# Reading the interface of a minibinder for a pleckstrin homology domain protein

The target is pleckstrin homology domain-containing family S member 1-like isoform X1, from the loach Misgurnus anguillicaudatus. The sequence shown may be just one domain of it.

Target sequence: MCSKNAAANVEEMHTGFLYKSPPAVLRKNRISWKRRLFVLVKTSDSNFELRYYRNNKKKTLIKSIDVSSITELDCPKNDPFIEWICKAFKCTPSSVLFMKAENPKNKVQREYFFIGETSLEADGWFNALLQVRKTQQKT

The site includes the target's strand residues K20, K34, R36, I62, K63, V108 and R110, loop residues P23, R54, K105 and N106, and helical residues V25, L26, I31 and S32.

The binder has 69 residues and meets this site with two helices.

Starting design: QTLDEEFDELELRFDALPIQMGDALVEVQNTGLSEKQKQVEKDKVRAYYGRLIAQTVARMREVLALMAQ

Modelled complex:
């Protein structure tokens, strides 16, 4: 059996629920922010994906983001939009992550804000994403 | 299909359309057309994808309004 593709190549590095921002044009509509299950997976020795699903019961994959496409990862602090987020979600700025992905061919960008239940969850995601980006850059 | 599922599909489409437009613009640049004709063709590409993007946003706003009911 060529089982190495079925068992050894999928490893979950981090998992948890986050609220995810909609496209920027819709950002200040609270209903457009969706709570999704995020899973950071290792798909090969040098490839990682950030996947999100509708819920954890019947993991319906919505989107997969190649970690190599992430050009910016940040814990934002002084953006007026963060003030709106914190009011709308009753959270602190330390619960919010910013991530930017970029298409390598045409440089089209997509921005994400993520909101953890707590700042500890947000820190866990920040560190997990930072660590796999460092690993991917070394290989 | 639920409204939440439709919104997810619309968001994916909204994210894909600028990439598709960028790829189409590169294809025009790589033709043998004159620079003036390349600009004409690029303007057509931008108008086409601009309409598709506007339609996608309009439907996303409609879906959000239905969810709020």
């Amino acid at each position: 059996m060529c089982s190495k593709n079925a068992a050894a190549n999928v490893e979950e590095m981090h998992t948890g629920f986050l609220y995810k921002s909609p496209p920027a044009v819709l950002r200040k509509n609270r209903i457009s922010w969706k709570r999704r299950l995020f899973v950071l997976v290792k798909t090969s020795d040098s490839n990682f994906e950030l996947r999100y699903y509708r819920n954890n019961k019947k993991k319906t994959l919505i989107k997969s983001i190649d970690v190599s496409s992430i050009t910016e990862l940040d814990c934002p602090k002084n953006d007026p939009f963060i003030e709106w987020i914190c009011k709308a979600f009753k959270c602190t700025p330390s619960s919010v992550l910013f991530m930017k992905a970029e298409n390598p061919k045409n440089k089209v960008q997509r921005e994400y804000f993520f909101i953890g239940e707590t700042s500890l969850e947000a820190d866990g995601w920040f560190n997990a994403l930072l660590q796999v980006r460092k690993t991917q850059q070394k290989t | 299909q639920t409204l939440d599922e439709e919104f997810d599909e619309l968001e994916l489409r909204f994210d894909a359309l600028p990439i598709q437009m960028g790829d189409a613009l590169v294809e025009v640049q790589n033709t043998g057309l004159s620079e003036k004709q390349k600009q004409v063709e690029k303007d057509k590409v931008r108008a086409y994808y601009g309409r598709l993007i506007a339609q996608t946003v309009a439907r996303m706003r409609e879906v959000l309004a239905l969810m709020a009911q």

Every structure and outcome here is computed, not measured. Each candidate is compared with the best design so far, called the parent, and all mutations are in the binder.

## 1. What do E11Y and D15N do together?

The modelled interaction gets much weaker. In the parent's first helix, E11 forms salt bridges with target K20 and R110, and D15 with target K63 and R110. The candidate has no reliable pose, plausibly because neutral side chains cannot pair with these positive charges, though neither mutation can be blamed individually.

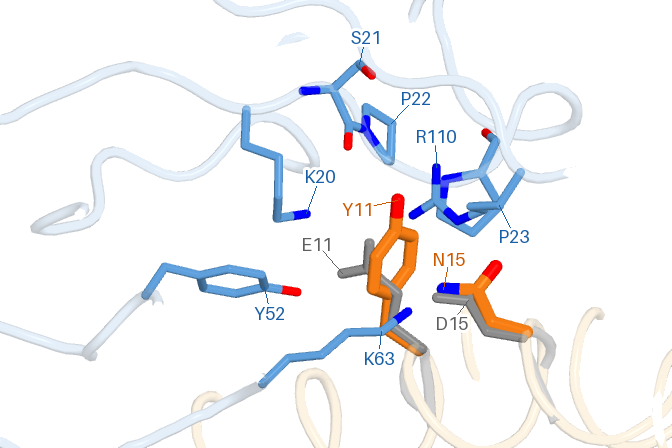
E11Y and D15N, laid onto the parent's pose near target K20, K63 and R110, with old side chains gray, new ones orange and target residues blue. Dashes in these pictures mark polar contacts in a single prediction; the description keeps to bonds found in a majority of the models.

## 2. How does the larger side chain of L64Y fare?

It is expected to reduce affinity sharply. L64, in the second helix, nestles against target L26, I31 and S32. Tyrosine keeps I31 and hydrogen-bonds to target N29 but leaves L26 and S32, suggesting that the ring fits this patch poorly.

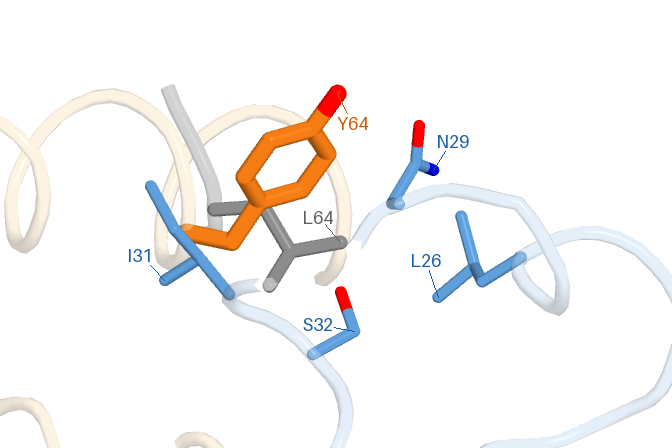
L64Y beside target L26, N29, I31 and S32.

## 3. What comes of adding a charge with M67E?

The predicted effect is positive. Near the end of the second helix, methionine rests on target I31, whereas glutamate forms a salt bridge with target K34. The charge pair seems worth more than the nonpolar contact, and M67E joins the parent.

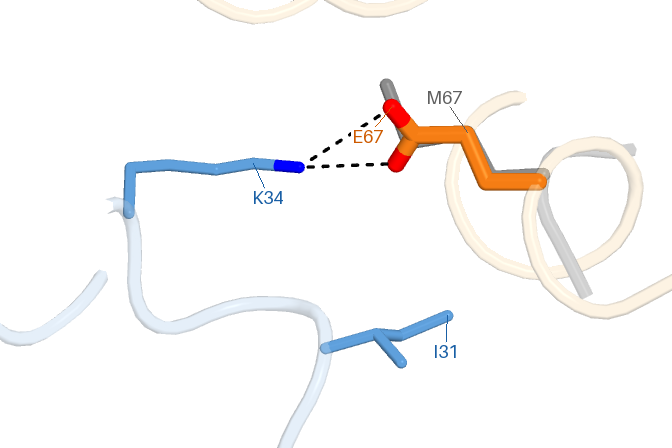
M67E with target I31 and K34.

## 4. What happens when D8W is paired with R61L?

This candidate badly underperforms in silico. Binder D8 pairs with target R36 and R54; tryptophan gives that up, staying against target I62 and hydrogen-bonding to its backbone. Binder L61 touches target L26, as arginine did.

Elsewhere, binder D4 loses its salt bridge to target K34, and binder F7 slips off target L26. This wider disturbance may explain the drop, but either mutation could be responsible.

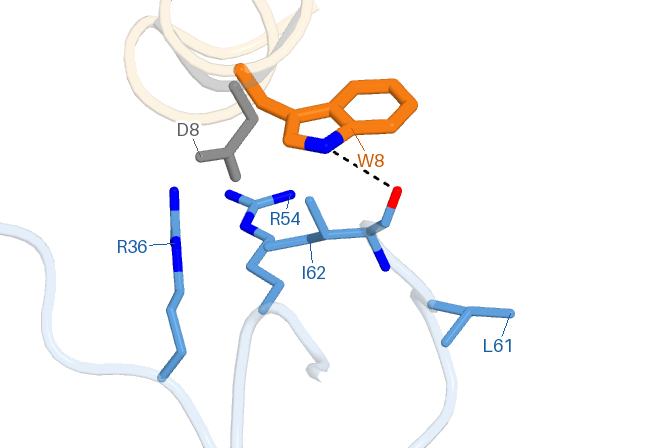
D8W among target R36, R54, L61 and I62.

## 5. Does N30E make a difference?

Predicted binding is essentially unchanged. Neither side chain makes lasting contact with the target from this spot in the first helix, so the added charge has no evident partner. The parent keeps N30.

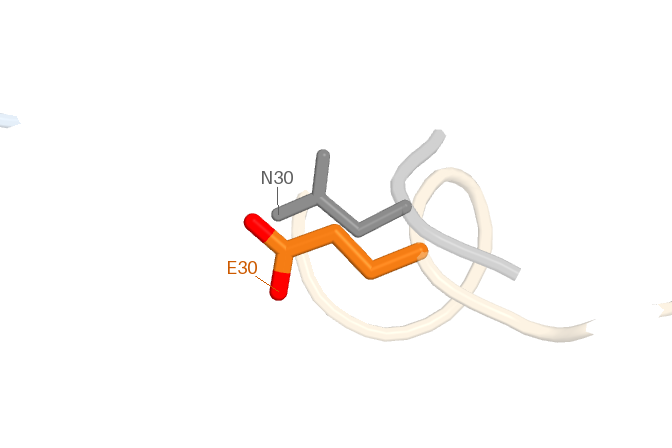
N30E, with no target residue near enough to draw.

## 6. What does the nonpolar swap E5L bring?

It is predicted to diminish binding. Both glutamate and leucine lie against target R54, so the contacts alone do not explain the loss. Perhaps an acid beside this arginine offers attraction even without a steady salt bridge.

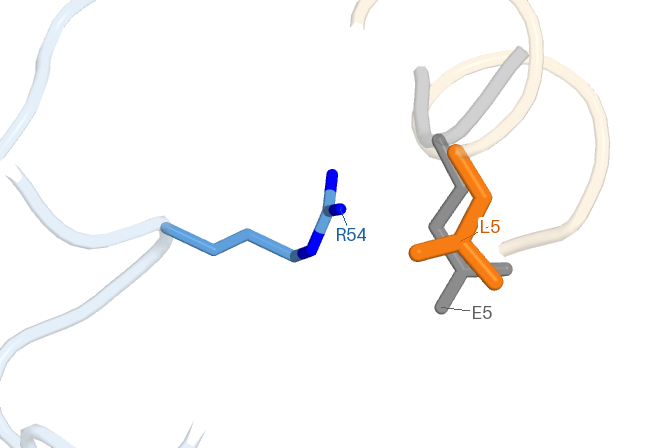
E5L next to target R54.

## 7. What follows from reversing a charge with D8R?

The predicted effect is strongly negative, and no dependable pose emerges. Arginine replaces an acid that paired with target R36 and R54, so repulsion between like charges is a likely cause.

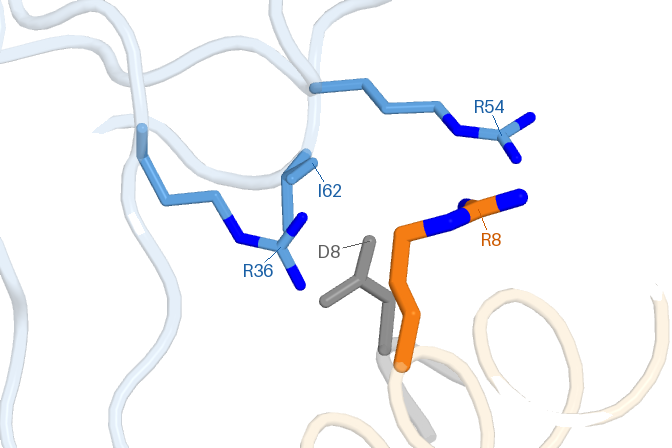
D8R with target R36, R54 and I62.

## 8. And what about D8Y?

The candidate performs about as well as the parent in silico and is not carried forward. Tyrosine gives up aspartate's salt bridges but lies against target R54, T60 and I62. Binder T2 now hydrogen-bonds to target R54, binder E5 forms a salt bridge with it, and binder L12 reaches target I62.

These gains may offset the losses, which also include binder D4's link to target K34 and binder E11's contact with target P23. Position 8 apparently can do without a negative charge.

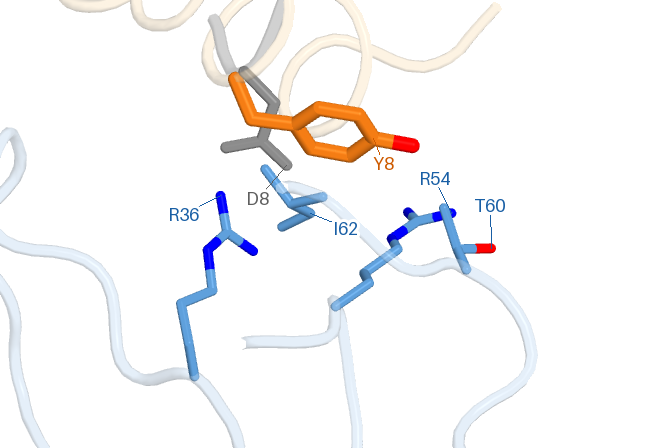
D8Y with target R36, R54, T60 and I62.

## 9. How do E5L and D15M combine?

Together they are expected to reduce affinity greatly, and the binder cannot be placed with confidence. E5L alone cost less, which suggests that D15M adds to the damage. Methionine cannot replace aspartate's salt bridges with target K63 and R110.

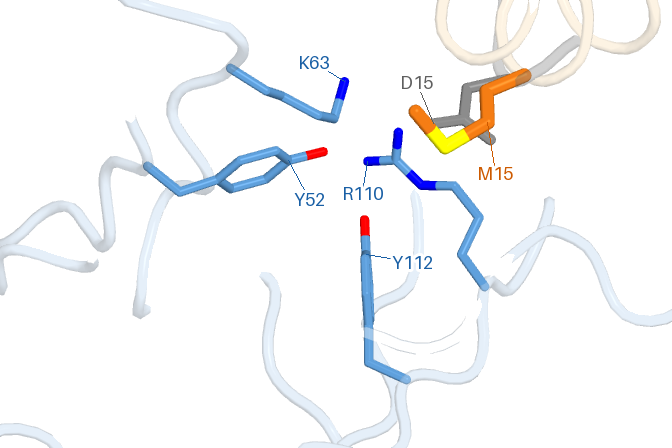
D15M near target Y52, K63, R110 and Y112.

## 10. Where do F14H and L25K lead?

The modelled interaction gets stronger, and both mutations pass into the parent. In the first helix, H14 sits against target P23 just as phenylalanine did, while binder position 25 has no steady partner before or after. The contacts do not explain the gain, and neither mutation can claim it alone.

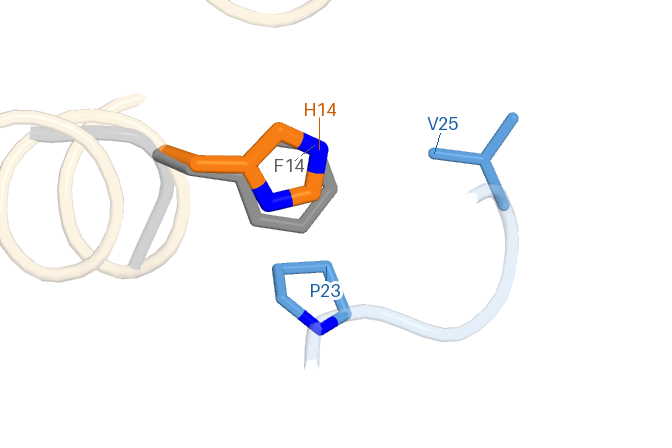
F14H beside target P23 and V25.

## 11. What is the effect of E11W with I19Q?

The pair is predicted to diminish binding severely. Tryptophan spreads over target K20, P22, P23 and R110 but cannot make glutamate's salt bridges. Binder Q19 keeps isoleucine's contact with target V108 and the backbone hydrogen bond to target N106, and adds a hydrogen bond to target N103.

Binder D4 also parts from target K34, and binder D23 stops resting on target K105. The new contacts probably cannot repay the lost charge pairing, although the two mutations are not separated here.

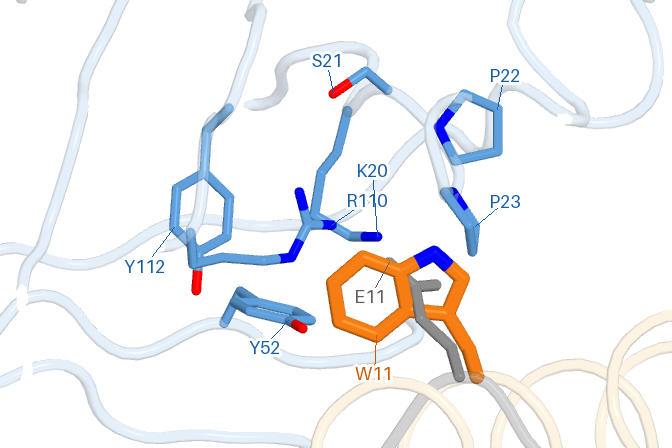
E11W among target K20, P22, P23 and R110.

## 12. How does the design respond to D8T and D15R?

It underperforms by a wide margin in silico, with no trustworthy pose. Threonine removes the acid facing target R36 and R54, while arginine puts a positive charge beside target K63 and R110. Lost attraction and new repulsion may both contribute.

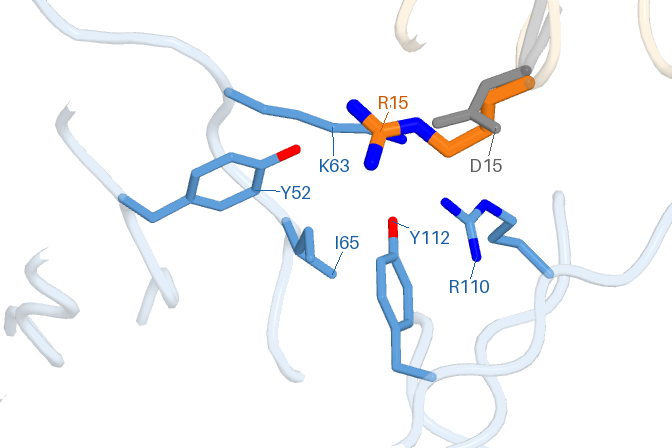
D15R, laid onto the parent's pose near target K63 and R110.

## 13. What do D23N and L64V change?

The predicted effect is neutral, so the parent stays. Binder N23 retains the hydrogen bond to target N106 but loses aspartate's salt bridge with target K105. Binder V64 touches target I31 and S32, like leucine. Unless the effects cancel, that salt bridge is dispensable and position 64 tolerates a smaller aliphatic residue.

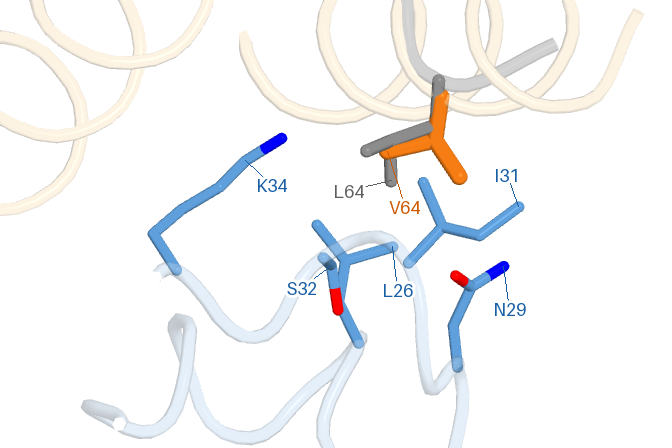
L64V near target L26, I31 and S32.

## 14. What about two histidines, E5H and E67H?

The modelled interaction gets weaker. H5 still lies against target R54, but H67 trades the salt bridge with target K34 for contact with target I31. Binder D4 loses its pairing with target R36, and binder L12 touches target I62 as binder D8 leaves it. The result fits the earlier preference for glutamate at both positions, without showing which matters more.

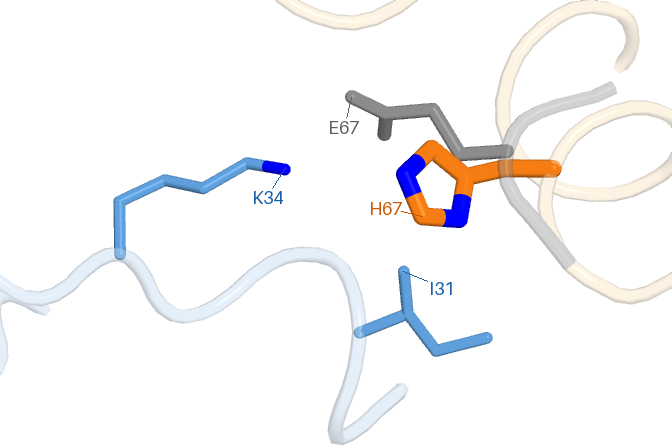
E67H with target I31 and K34.

## 15. What results from D4N plus E11R?

The predicted effect is very negative, and the pose becomes uncertain. D4N neutralizes the partner of target K34, R36 and R54, while E11R points a positive charge toward target K20 and R110. Either could upset the charge match along the first helix.

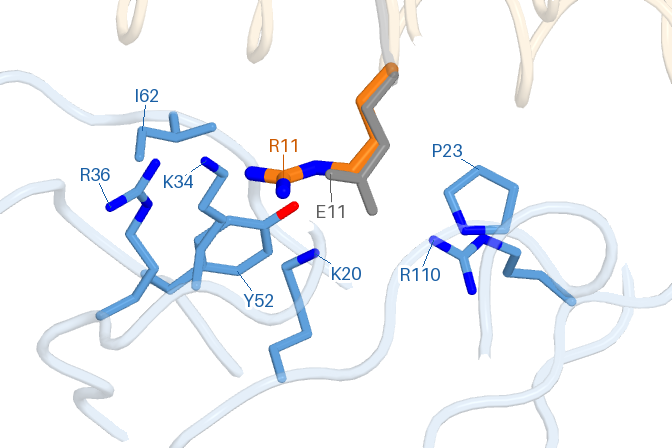
E11R, laid onto the parent's pose near target K20, P23 and R110.

## 16. What does P18V do within the first helix?

It is predicted to boost binding and is carried forward. Proline and valine both only graze target V108, but binder V26 now reaches target N106. Proline lacks the backbone NH that helical hydrogen bonding needs, so replacing it may let the helix settle closer to that target loop.

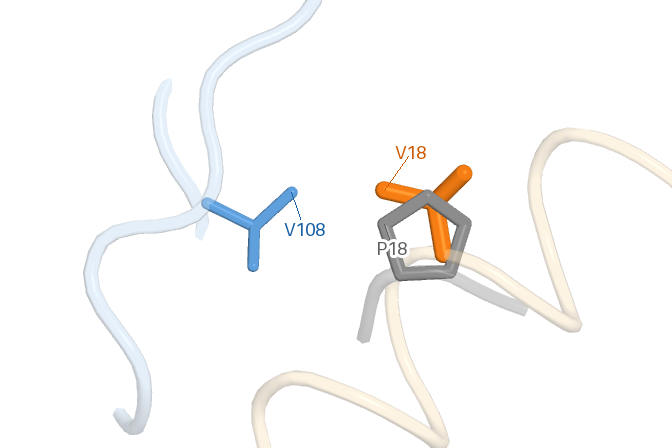
P18V beside target V108.

## 17. How do R61V and L64W turn out?

They are expected to reduce affinity. Binder R61 hydrogen-bonds to the backbone of target V25 and lies along target L26, whereas valine merely brushes L26. Binder W64 touches target N29 and I31 but leaves L26 and S32, as tyrosine did.

Binder D23 also loses target K105, while binder F7 gains target P22 and binder E67 gains target I31. A looser hold around target L26 may explain the decline, and both mutations could contribute.

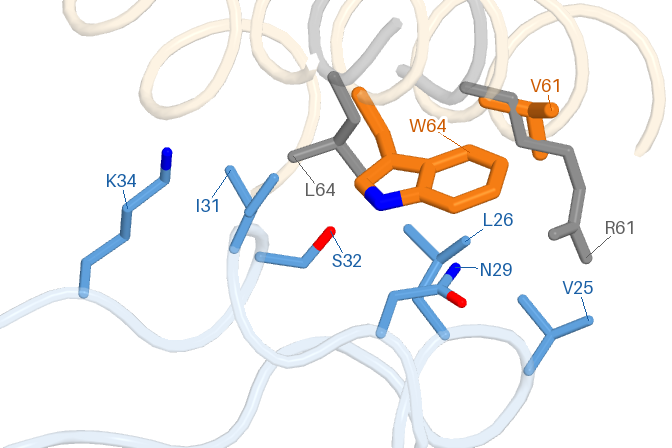
R61V and L64W near target V25, L26, N29, I31 and S32.

## What this target wants from a binder

The best design overall carries F14H, P18V, L25K and M67E. Its interface is confidently modelled, and it far outperforms the starting design in silico.

Final design: QTLDEEFDELELRHDALVIQMGDAKVEVQNTGLSEKQKQVEKDKVRAYYGRLIAQTVARMREVLALEAQ

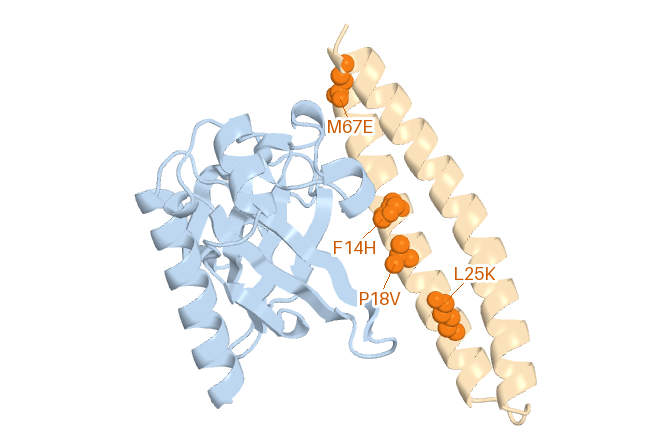
The whole final complex, with the target pale blue, the binder pale orange and side chains that differ from the start as orange spheres.

The predictions favor an acidic first helix against the target's lysines and arginines. Binder D4 and D8 face target R36 and R54, while binder E11 and D15 share target R110 and reach target K20 and K63, respectively. Every candidate changing position 11 or 15 fares far worse, though always with a second mutation present. Glutamate is favored at binder positions 5 and 67, beside target R54 and K34. Position 8 tolerates tyrosine, and position 23 appears to accept asparagine.

Nonpolar contacts complete the modelled interface. Binder F7, V57, M60 and L64 cover the patch formed by target P23, V25, L26 and I31, with H14 and R61 alongside, and binder I19 meets target V108. The predictions favor a compact aliphatic residue at position 64 and valine over proline at 18.

They argue against bulky aromatics at position 64, positive charges facing the target's basic residues, and giving up the acids at 11 and 15, even for more surface contact.